A phenylalanine in a loop near the target's C terminus offers a binder a broad aromatic surface. The target is a Burkholderiales protein containing an N-acyl amino acid synthase FeeM catalytic core domain.

Target sequence: MTSSFVREQAKPVERLPFTIKRVQSDEDMRKAVQIRHAAYSRHVPEFAKSLREPELSDYENDCVVLLAESKLDGSPLGSMRVQTNLGRQLSVEESVTLPDWLQGRRLAELSRLGVDGGRIGRLVKIALFKACFEYCENNRIDYLVLTGRTPVDRSYEQLLCVDVFEEKKTIPLQHVGNIPHRIMSFDIATGQERWEAANHPLLGFFRHTRHPDIDISKKTMPRPVRVPAAPRMPDQPRGNPFSFALA

Starting minibinder: SEEEKAEFKKLVKRLDIKYSAWLISQQERYAGESEDFDEFGELAESVLRDLKEIIKSGNLDLMRKLLDKVDKEFPDDYFDEFFDFFDDFID

Co-folded model of the target and the binder:
């Protein structure tokens, strides 16, 4: 049987309880700012006062703002900003000169990561990183630059990001209220190989699973579709605890 | 009343957590059986549609009854093991 060697292996599909999209409307921006402000208020409340409204950078051509929304009620669950250096220098470069091995490279800077404080926020954070990696790949980014204060920098360590300067060195950053941050990087081209070598627990989520709910293309936004009126005849649904007498 | 509206909002958040936990915990059970047909995806969308109708209704008593049922069938700890890897961090 000759077809078995050529059969393309489809990655499994997983659904998420939220969507991730680009901010493309005033309503999207309002939601992104709302969750960003709430998230920063929990840990850096004085700086967070400046985050009640959108920033100029949120509208720059070299920036994309990502938004996670609950499928259940449309509420914002997380947001992240990604700026590239394809048209201007990164925000971190206002405070530091990047080393020679980053000069002349296609770079993206992750900033303004804010997620829901509850347990769903952990999943949202992971999915936003996946969306960010996809964005970087689509734009042929060489390195993602991440800036993190304690304890945020630990999440970047867990993703196998590395310090750009001396190990664990922090530098005050002008665009984040002069609060000390580690400046870290992630090599986009070798990320999968490094996660494979480390037997990373999220390798499957990041590289071996399709998540159609993560859609950051400009071409198509998911639209609500009207569900057919045809009666649903539920057999004993496996693991459907939500089957309540709604009739 | 303002008290009832606040309670309803809290219940919606609990429902979101429960739906999320259910969705994640069940997908691996379907992976080997439904590669060519997204049967679980259709179930998940049907459940989501039903939950949206309950939320739209604003019916506090119905929401309470739903969550009582769900709490009995889905204890709150389904996320703990999966998410211990990442700390709850904010920027």
């Amino acid at each position: 049987m000759t077809s078995s060697f050529v059969r393309e292996q489809a990655k499994p599909v997983e659904r998420l309880p939220f969507t991730i999209k680009r901010v493309q409307s005033d309503e999207d921006m309002r939601k992104a700012v709302q969750i960003r402000h709430a998230a920063y208020s929990r840990h850096v409340p004085e700086f967070a006062k400046s985050l009640r409204e959108p920033e100029l950078s949120d509208y720059e051509n070299d920036c994309v703002v990502l938004l996670a929304e609950s499928k259940l009620d449309g509420s914002p669950l997380g947001s992240m900003r990604v700026q590239t250096n394809l048209g201007r220098q990164l925000s971190v470069e206002e405070s530091v000169t990047l080393p020679d091995w980053l000069q002349g490279r296609r770079l993206a800077e992750l900033s303004r990561l804010g997620v829901d404080g509850g347990r769903i926020g952990r999943l949202v954070k992971i999915a936003l990183f996946k969306a960010c990696f996809e964005y970087c790949e689509n734009n042929r980014i060489d390195y993602l630059v991440l800036t993190g204060r304690t304890p945020v920098d630990r999440s970047y360590e867990q993703l196998l990001c590395v310090d750009v300067f001396e190990e664990k060195k922090t530098i005050p950053l002008q665009h984040v209220g002069n609060i000390p941050h580690r400046i870290m990087s992630f090599d986009i081209a070798t990320g999968q190989e490094r996660w494979e070598a480390a037997n990373h627990p999220l390798l499957g989520f990041f590289r071996h699973t399709r998540h159609p709910d993560i859609d950051i293309s400009k071409k198509t936004m998911p639209r609500p579709v009207r569900v057919p009126a045809a009666p649903r005849m539920p057999d004993q649904p496996r693991g459907n605890p939500f089957s309540f007498a709604l009739a | 009343s303002e008290e009832e509206k606040a309670e309803f909002k809290k219940l919606v958040k609990r429902l979101d957590i429960k739906y999320s936990a259910w969705l994640i915990s069940q997908q691996e059970r379907y992976a080997g059986e439904s590669e060519d047909f997204d049967e679980f995806g259709e179930l998940a969308e049907s459940v989501l549609r039903d939950l949206k109708e309950i939320i739209k209704s604003g019916n506090l008593d119905l929401m309470r009854k739903l969550l009582d049922k769900v709490d009995k069938e889905f204890p709150d700890d389904y996320f703990d093991e999966f998410f211990d890897f990442f700390d709850d961090f904010i920027d």

That phenylalanine, target Phe242, lies among the binder's Tyr19, Trp22, Val47 and Val70. The binder's four helices also cover target Pro17, Leu72 and Leu123. Structures and effects here are computed, not measured, with each effect judged from a predicted interface. Each design is made from the best so far, called the reference, and compared with it. Residues are the binder's unless marked as the target's.

Q: What do Leu48Lys, Lys69His and Phe79Leu, in helices 2, 3 and 4, do?

A: Predicted binding is greatly reduced, and no reliable complex emerges. Leu48 normally rests on target Lys71 and Leu72, Lys69 hydrogen-bonds to the backbone of target Pro241, and Phe79 meets target Arg119. The shorter histidine may miss that bond, but no mutation is isolated.

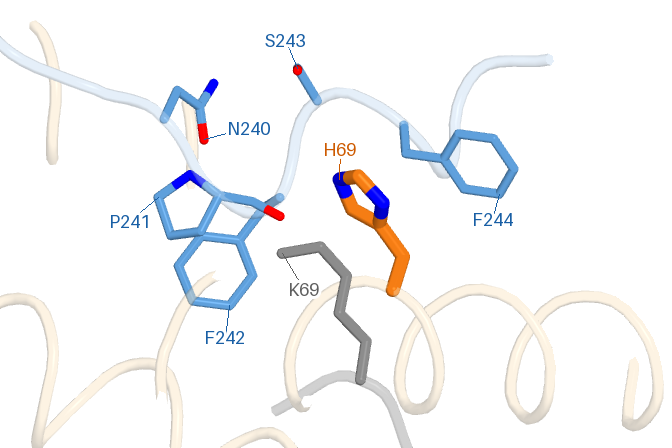
Lys69His is shown with the old side chain gray, the new one orange, and target residues, including Pro241 and Phe244, blue. In every panel, a dashed line is a polar contact in that particular model; only those that persist from model to model count as bonds in the text.

Q: How do Ile54Leu in helix 2 and Phe83Trp in helix 4 fare?

A: Predicted affinity rises, and both enter the reference. Position 83 moves from target Leu123 to target Arg119 and Arg122, while position 54 lets go of target Leu246. Lys13 gains a salt bridge to target Asp116. Tryptophan's broad ring often suits arginine, though either mutation could be responsible.

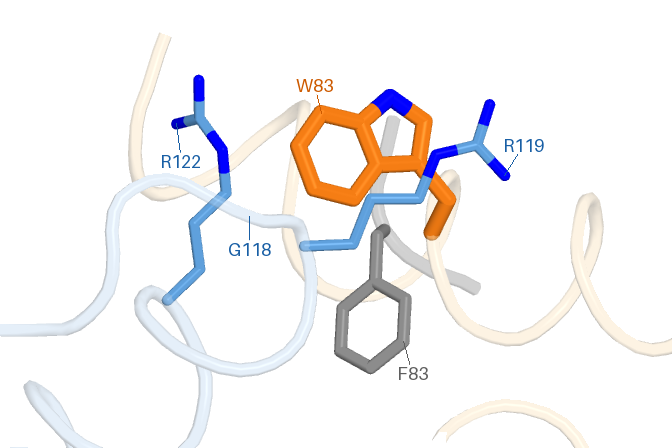
Phe83Trp appears beside target Arg119 and Arg122, with the old binder laid onto the new pose.

Q: What follows from Tyr30Phe, Leu48Glu and Phe82Lys, in helices 1, 2 and 4?

A: Predicted binding is essentially unchanged, so the reference stays. The three positions lose target Pro237, Leu72 and Leu123, respectively. The binder shifts, however, and Tyr19 reaches target Leu72 while Glu45 pairs with target Arg15, perhaps compensating.

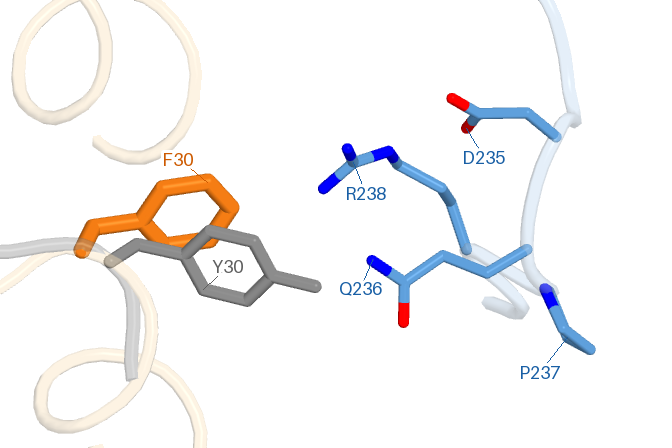
Tyr30Phe is shown with target Pro237 and Arg238.

Q: What if Tyr30Phe instead accompanies Gln27Met in helix 1 and Asp87Glu in helix 4?

A: The calculation strongly disfavors this design and cannot place it reliably. In the reference, Gln27 hydrogen-bonds to the backbone of target Arg15, and Asp87 pairs with target Arg122. Methionine lacks glutamine's amide, and glutamate holds its charge farther out. Both are likelier culprits than the previously tolerated Tyr30Phe.

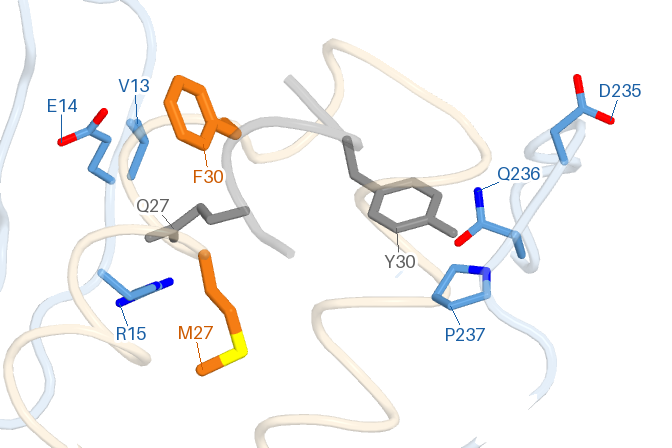
Gln27Met and Tyr30Phe are overlaid on the reference pose near target Glu14, Arg15 and Pro237.

Q: How does the binder respond to Lys52Phe in helix 2 with Trp83Tyr?

A: Predicted affinity falls sharply, leaving the pose uncertain. Phenylalanine cannot reproduce Lys52's hydrogen bond to the backbone of target Lys71, and tyrosine offers target Arg119 and Arg122 a smaller ring. Either loss may matter.

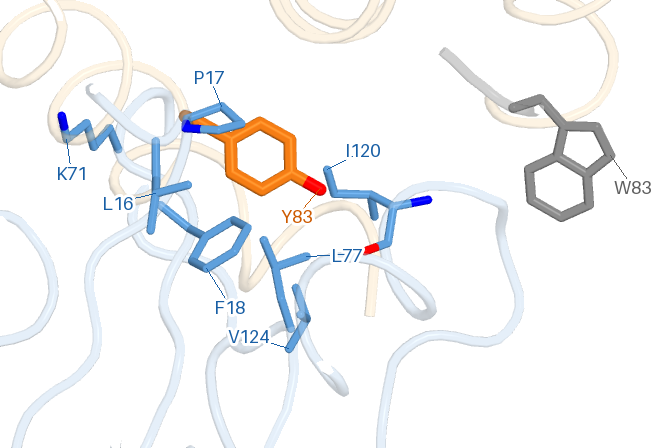
Trp83Tyr is overlaid on the reference pose, with target Pro17, Leu77 and Ile120 drawn.

Q: What comes of Ser20Ala and Leu23Ile, both in helix 1?

A: Predicted binding is reduced. Ala20 keeps serine's contact with target Pro17, whereas Ile23 loses that proline and retains target Arg15 and Leu16. Isoleucine branches nearer the backbone and may fit this loop less well. Asp80's salt bridge to target Arg119 also disappears.

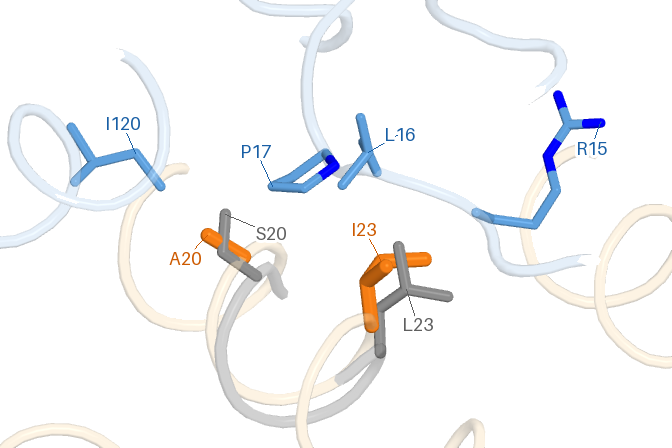
Leu23Ile and Ser20Ala appear with target Arg15, Leu16 and Pro17.

Q: What is the effect of Phe37Leu in helix 2 and Phe82Leu in helix 4?

A: The pair is heavily disfavored by the calculation, with no dependable pose. In the reference, Phe37 only grazes target Pro228, and Phe82 lies against target Leu123. Both mutations remove aromatic bulk, but these modest contacts do not explain so large a drop.

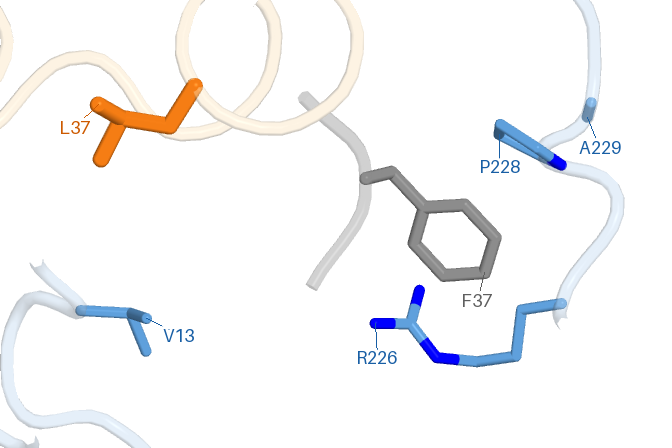
Phe37Leu is superimposed on the reference pose near target Val13 and Pro228.

Q: What about Ser20Val, Glu45Tyr and Lys69Phe, in helices 1, 2 and 3?

A: Predicted affinity falls steeply, and the binder's placement is unresolved. Lys69's hydrogen bonds to the target backbone at Pro241 and Ser243 are impossible for a phenylalanine side chain. Valine might also crowd target Pro17, while the original Glu45 merely brushes target Lys71.

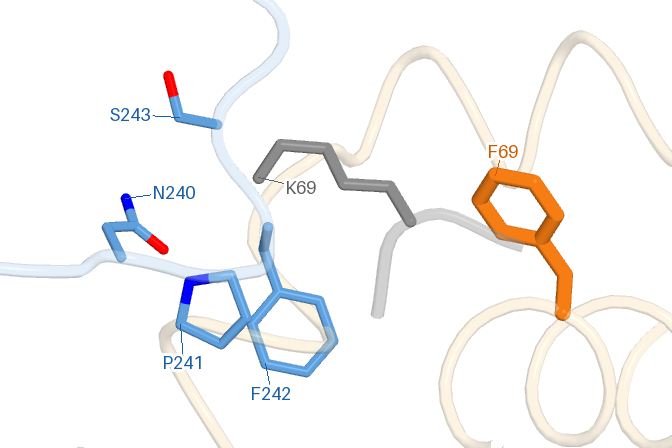
Lys69Phe is laid onto the reference pose beside target Pro241 and Ser243.

Q: How do Leu23Phe in helix 1 and Glu39His and Leu43Trp in helix 2 perform?

A: Predicted binding is much reduced. Position 23 still covers target Arg15 through Pro17, position 43 still meets target Asn240, and position 39 remains peripheral. The larger rings may force the accompanying shift in pose, in which Lys69 loses its bond to target Ser243.

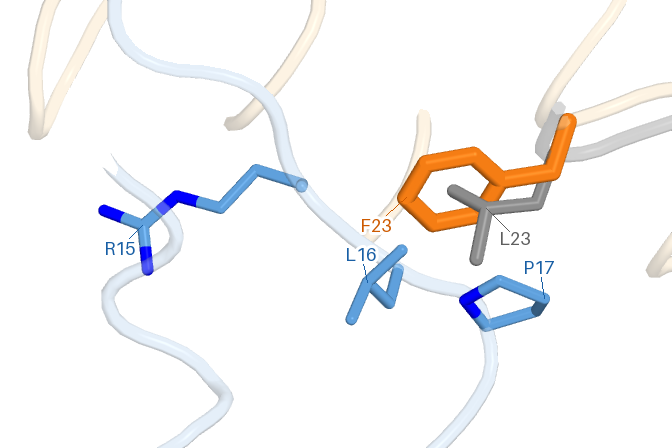
Leu23Phe is shown with target Arg15, Leu16 and Pro17.

Q: What happens with Gln27Pro and Tyr30Glu in helix 1, plus Asp91Lys at the C terminus?

A: There is a large fall in predicted affinity, and no trustworthy pose. Proline removes the amide that bonds to target Arg15 and may distort the helix. Glutamate replaces a ring resting on target Pro237, while Asp91 has no lasting contact to lose.

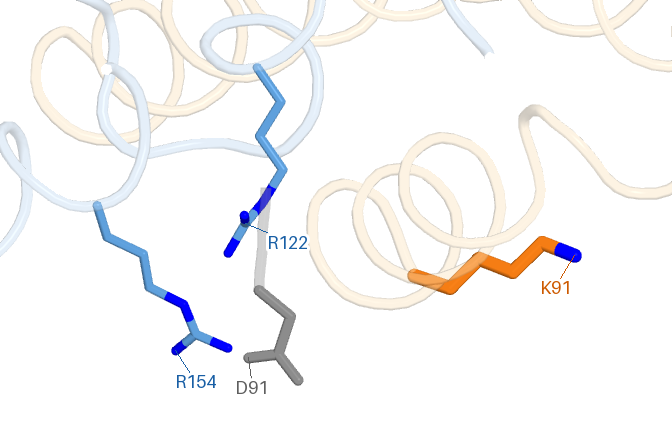
Asp91Lys is overlaid on the reference pose near target Arg122 and Arg154.

Q: Where do Ser20Met and Tyr30Trp lead when joined by Phe40Leu in helix 2?

A: The calculation disfavors them. Met20 keeps target Pro17 and adds target Ile120, Trp30 trades target Pro237 for a glancing contact with target Arg238, and position 40 stays unengaged. The binder shifts, costing Gln27 its packing against target Arg15 and Lys52 its backbone bond, which may outweigh the added contact.

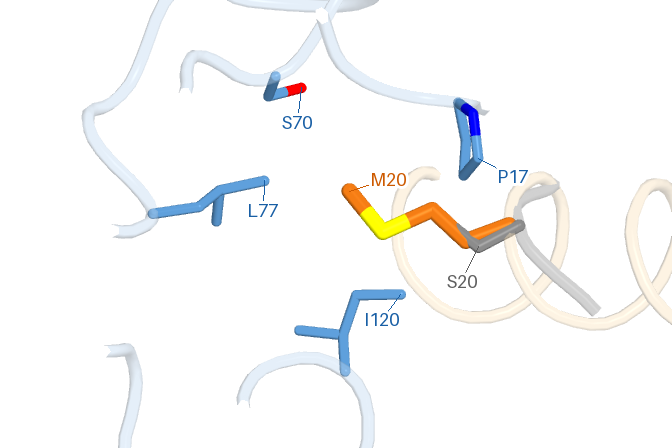
Ser20Met appears with target Pro17 and Ile120.

Q: What results from Phe37Asp and Leu51Tyr in helix 2, together with Phe82Leu?

A: Predicted binding is about the same, and the reference is kept. Asp37 skims target Arg232, Tyr51 holds target Leu72 but loses target Phe242, and Leu82 leaves target Leu123. In the shifted pose, Asp88's backbone bonds to target Gln158, possibly offsetting these losses. Phe82Leu is thus tolerable in some combinations.

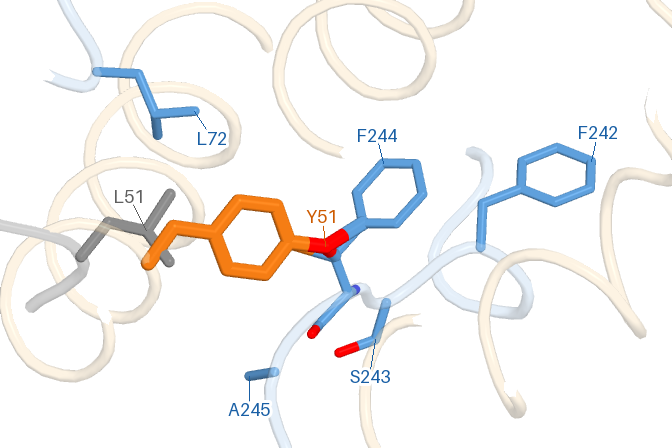
Leu51Tyr is shown with target Leu72 and Phe242.

Q: What do Lys13Arg, Gly41Tyr and Leu66Ala, in helices 1, 2 and 3, do?

A: Predicted binding is improved, and all three join the reference. Arg13 keeps the salt bridge to target Asp116, lies against target Leu77, and hydrogen-bonds to target Ser75 and the backbone of target Pro76, as its branched guanidinium allows. Tyr41 reaches target Arg15, where glycine has no steady contact. As the pose shifts, position 66 exchanges target Phe242 and Phe244 for target Ala245. The credit cannot be divided.

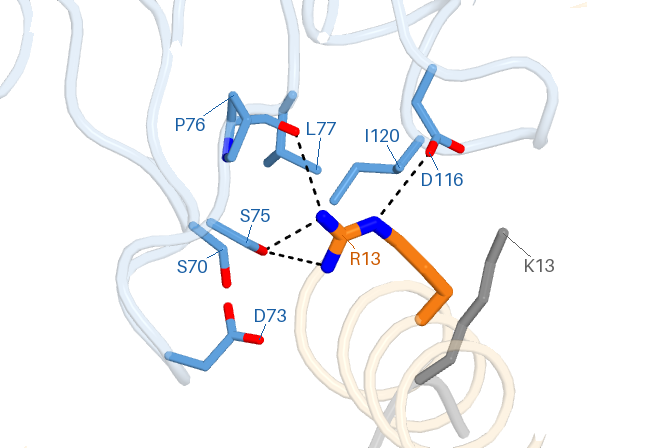
Lys13Arg appears with target Ser75, Pro76, Leu77 and Asp116.

Q: How do Phe40Tyr in helix 2 and the terminal Asp91Gln fare?

A: Predicted affinity falls. Previously unengaged, position 40 now hydrogen-bonds to the backbone of target Arg15, but Gln27 loses its own bond there, suggesting competition. Leu23 and Ile24 also lose target Pro17 and Leu123, respectively. Position 91 stays marginal.

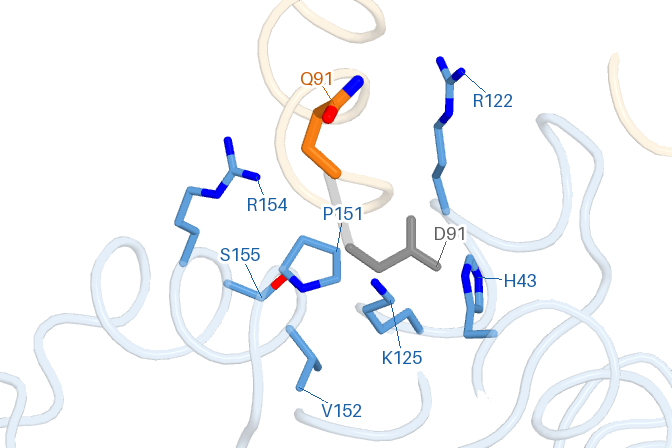
Asp91Gln is shown with target Lys125, Pro151 and Ser155.

Q: What follows from Leu48Phe in helix 2 and Asp87Pro in helix 4?

A: The calculation shows no clear preference, so the reference stands. Phe48 covers target Lys71 and Leu72 as leucine does. Pro87 settles against target Ile126 and Gln158, replacing faint contacts with target Arg119 and Arg122. Losses elsewhere, including Lys69's bond to the backbone of target Phe244, may cancel that gain.

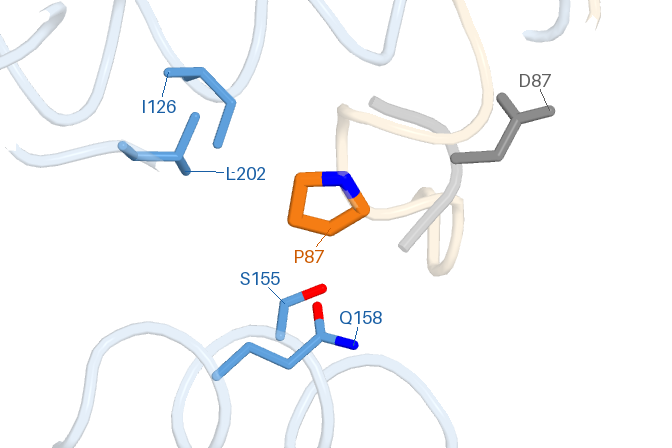
Asp87Pro appears near target Ile126 and Gln158, with the old binder laid onto the new pose.

The best design carries Lys13Arg, Gly41Tyr, Ile54Leu, Leu66Ala and Phe83Trp. Its predicted binding is greatly improved over the start, and its interface is modelled with confidence.

Final sequence: SEEEKAEFKKLVRRLDIKYSAWLISQQERYAGESEDFDEFYELAESVLRDLKELIKSGNLDLMRKALDKVDKEFPDDYFDEFWDFFDDFID

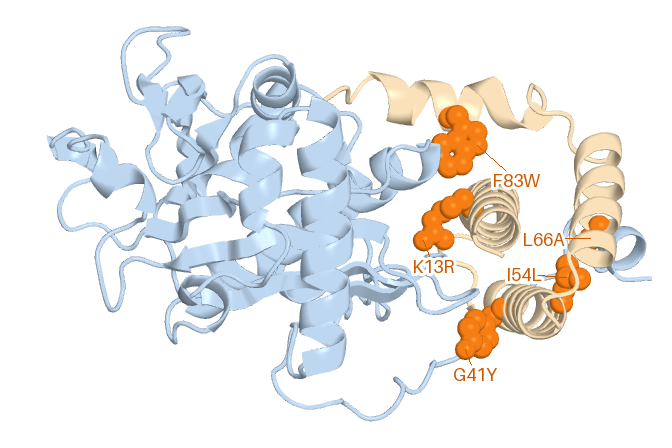
The final complex has the target pale blue, the binder pale orange, and side chains that differ from the start as orange spheres.

The predictions favor a broad hydrophobic interface edged with hydrogen bonds. Aromatic Tyr19 and Trp22 join Val47 and Val70 around target Phe242, while Leu48, Leu51 and Ile55 cover target Leu72. Leu23 and Ile24 meet target Pro17, and phenylalanines 85, 86 and 89 engage the target patch containing Ile126 and Leu202. Polar Gln27 and Lys69 reach the target's loop backbones.

The favored combinations also supply arginine at 13 for target Asp116 and the nearby loop, large rings at 41 and 83 against target arginines, and a small side chain at 66. The calculation disfavors every design that replaces Ser20, Leu23, Gln27 or Lys69, although none of those mutations is tested alone. The predictions therefore argue against reshaping the side chains beside target Pro17, removing hydrogen bonds to the target backbone at 27 and 69, or adding contacts that displace existing ones.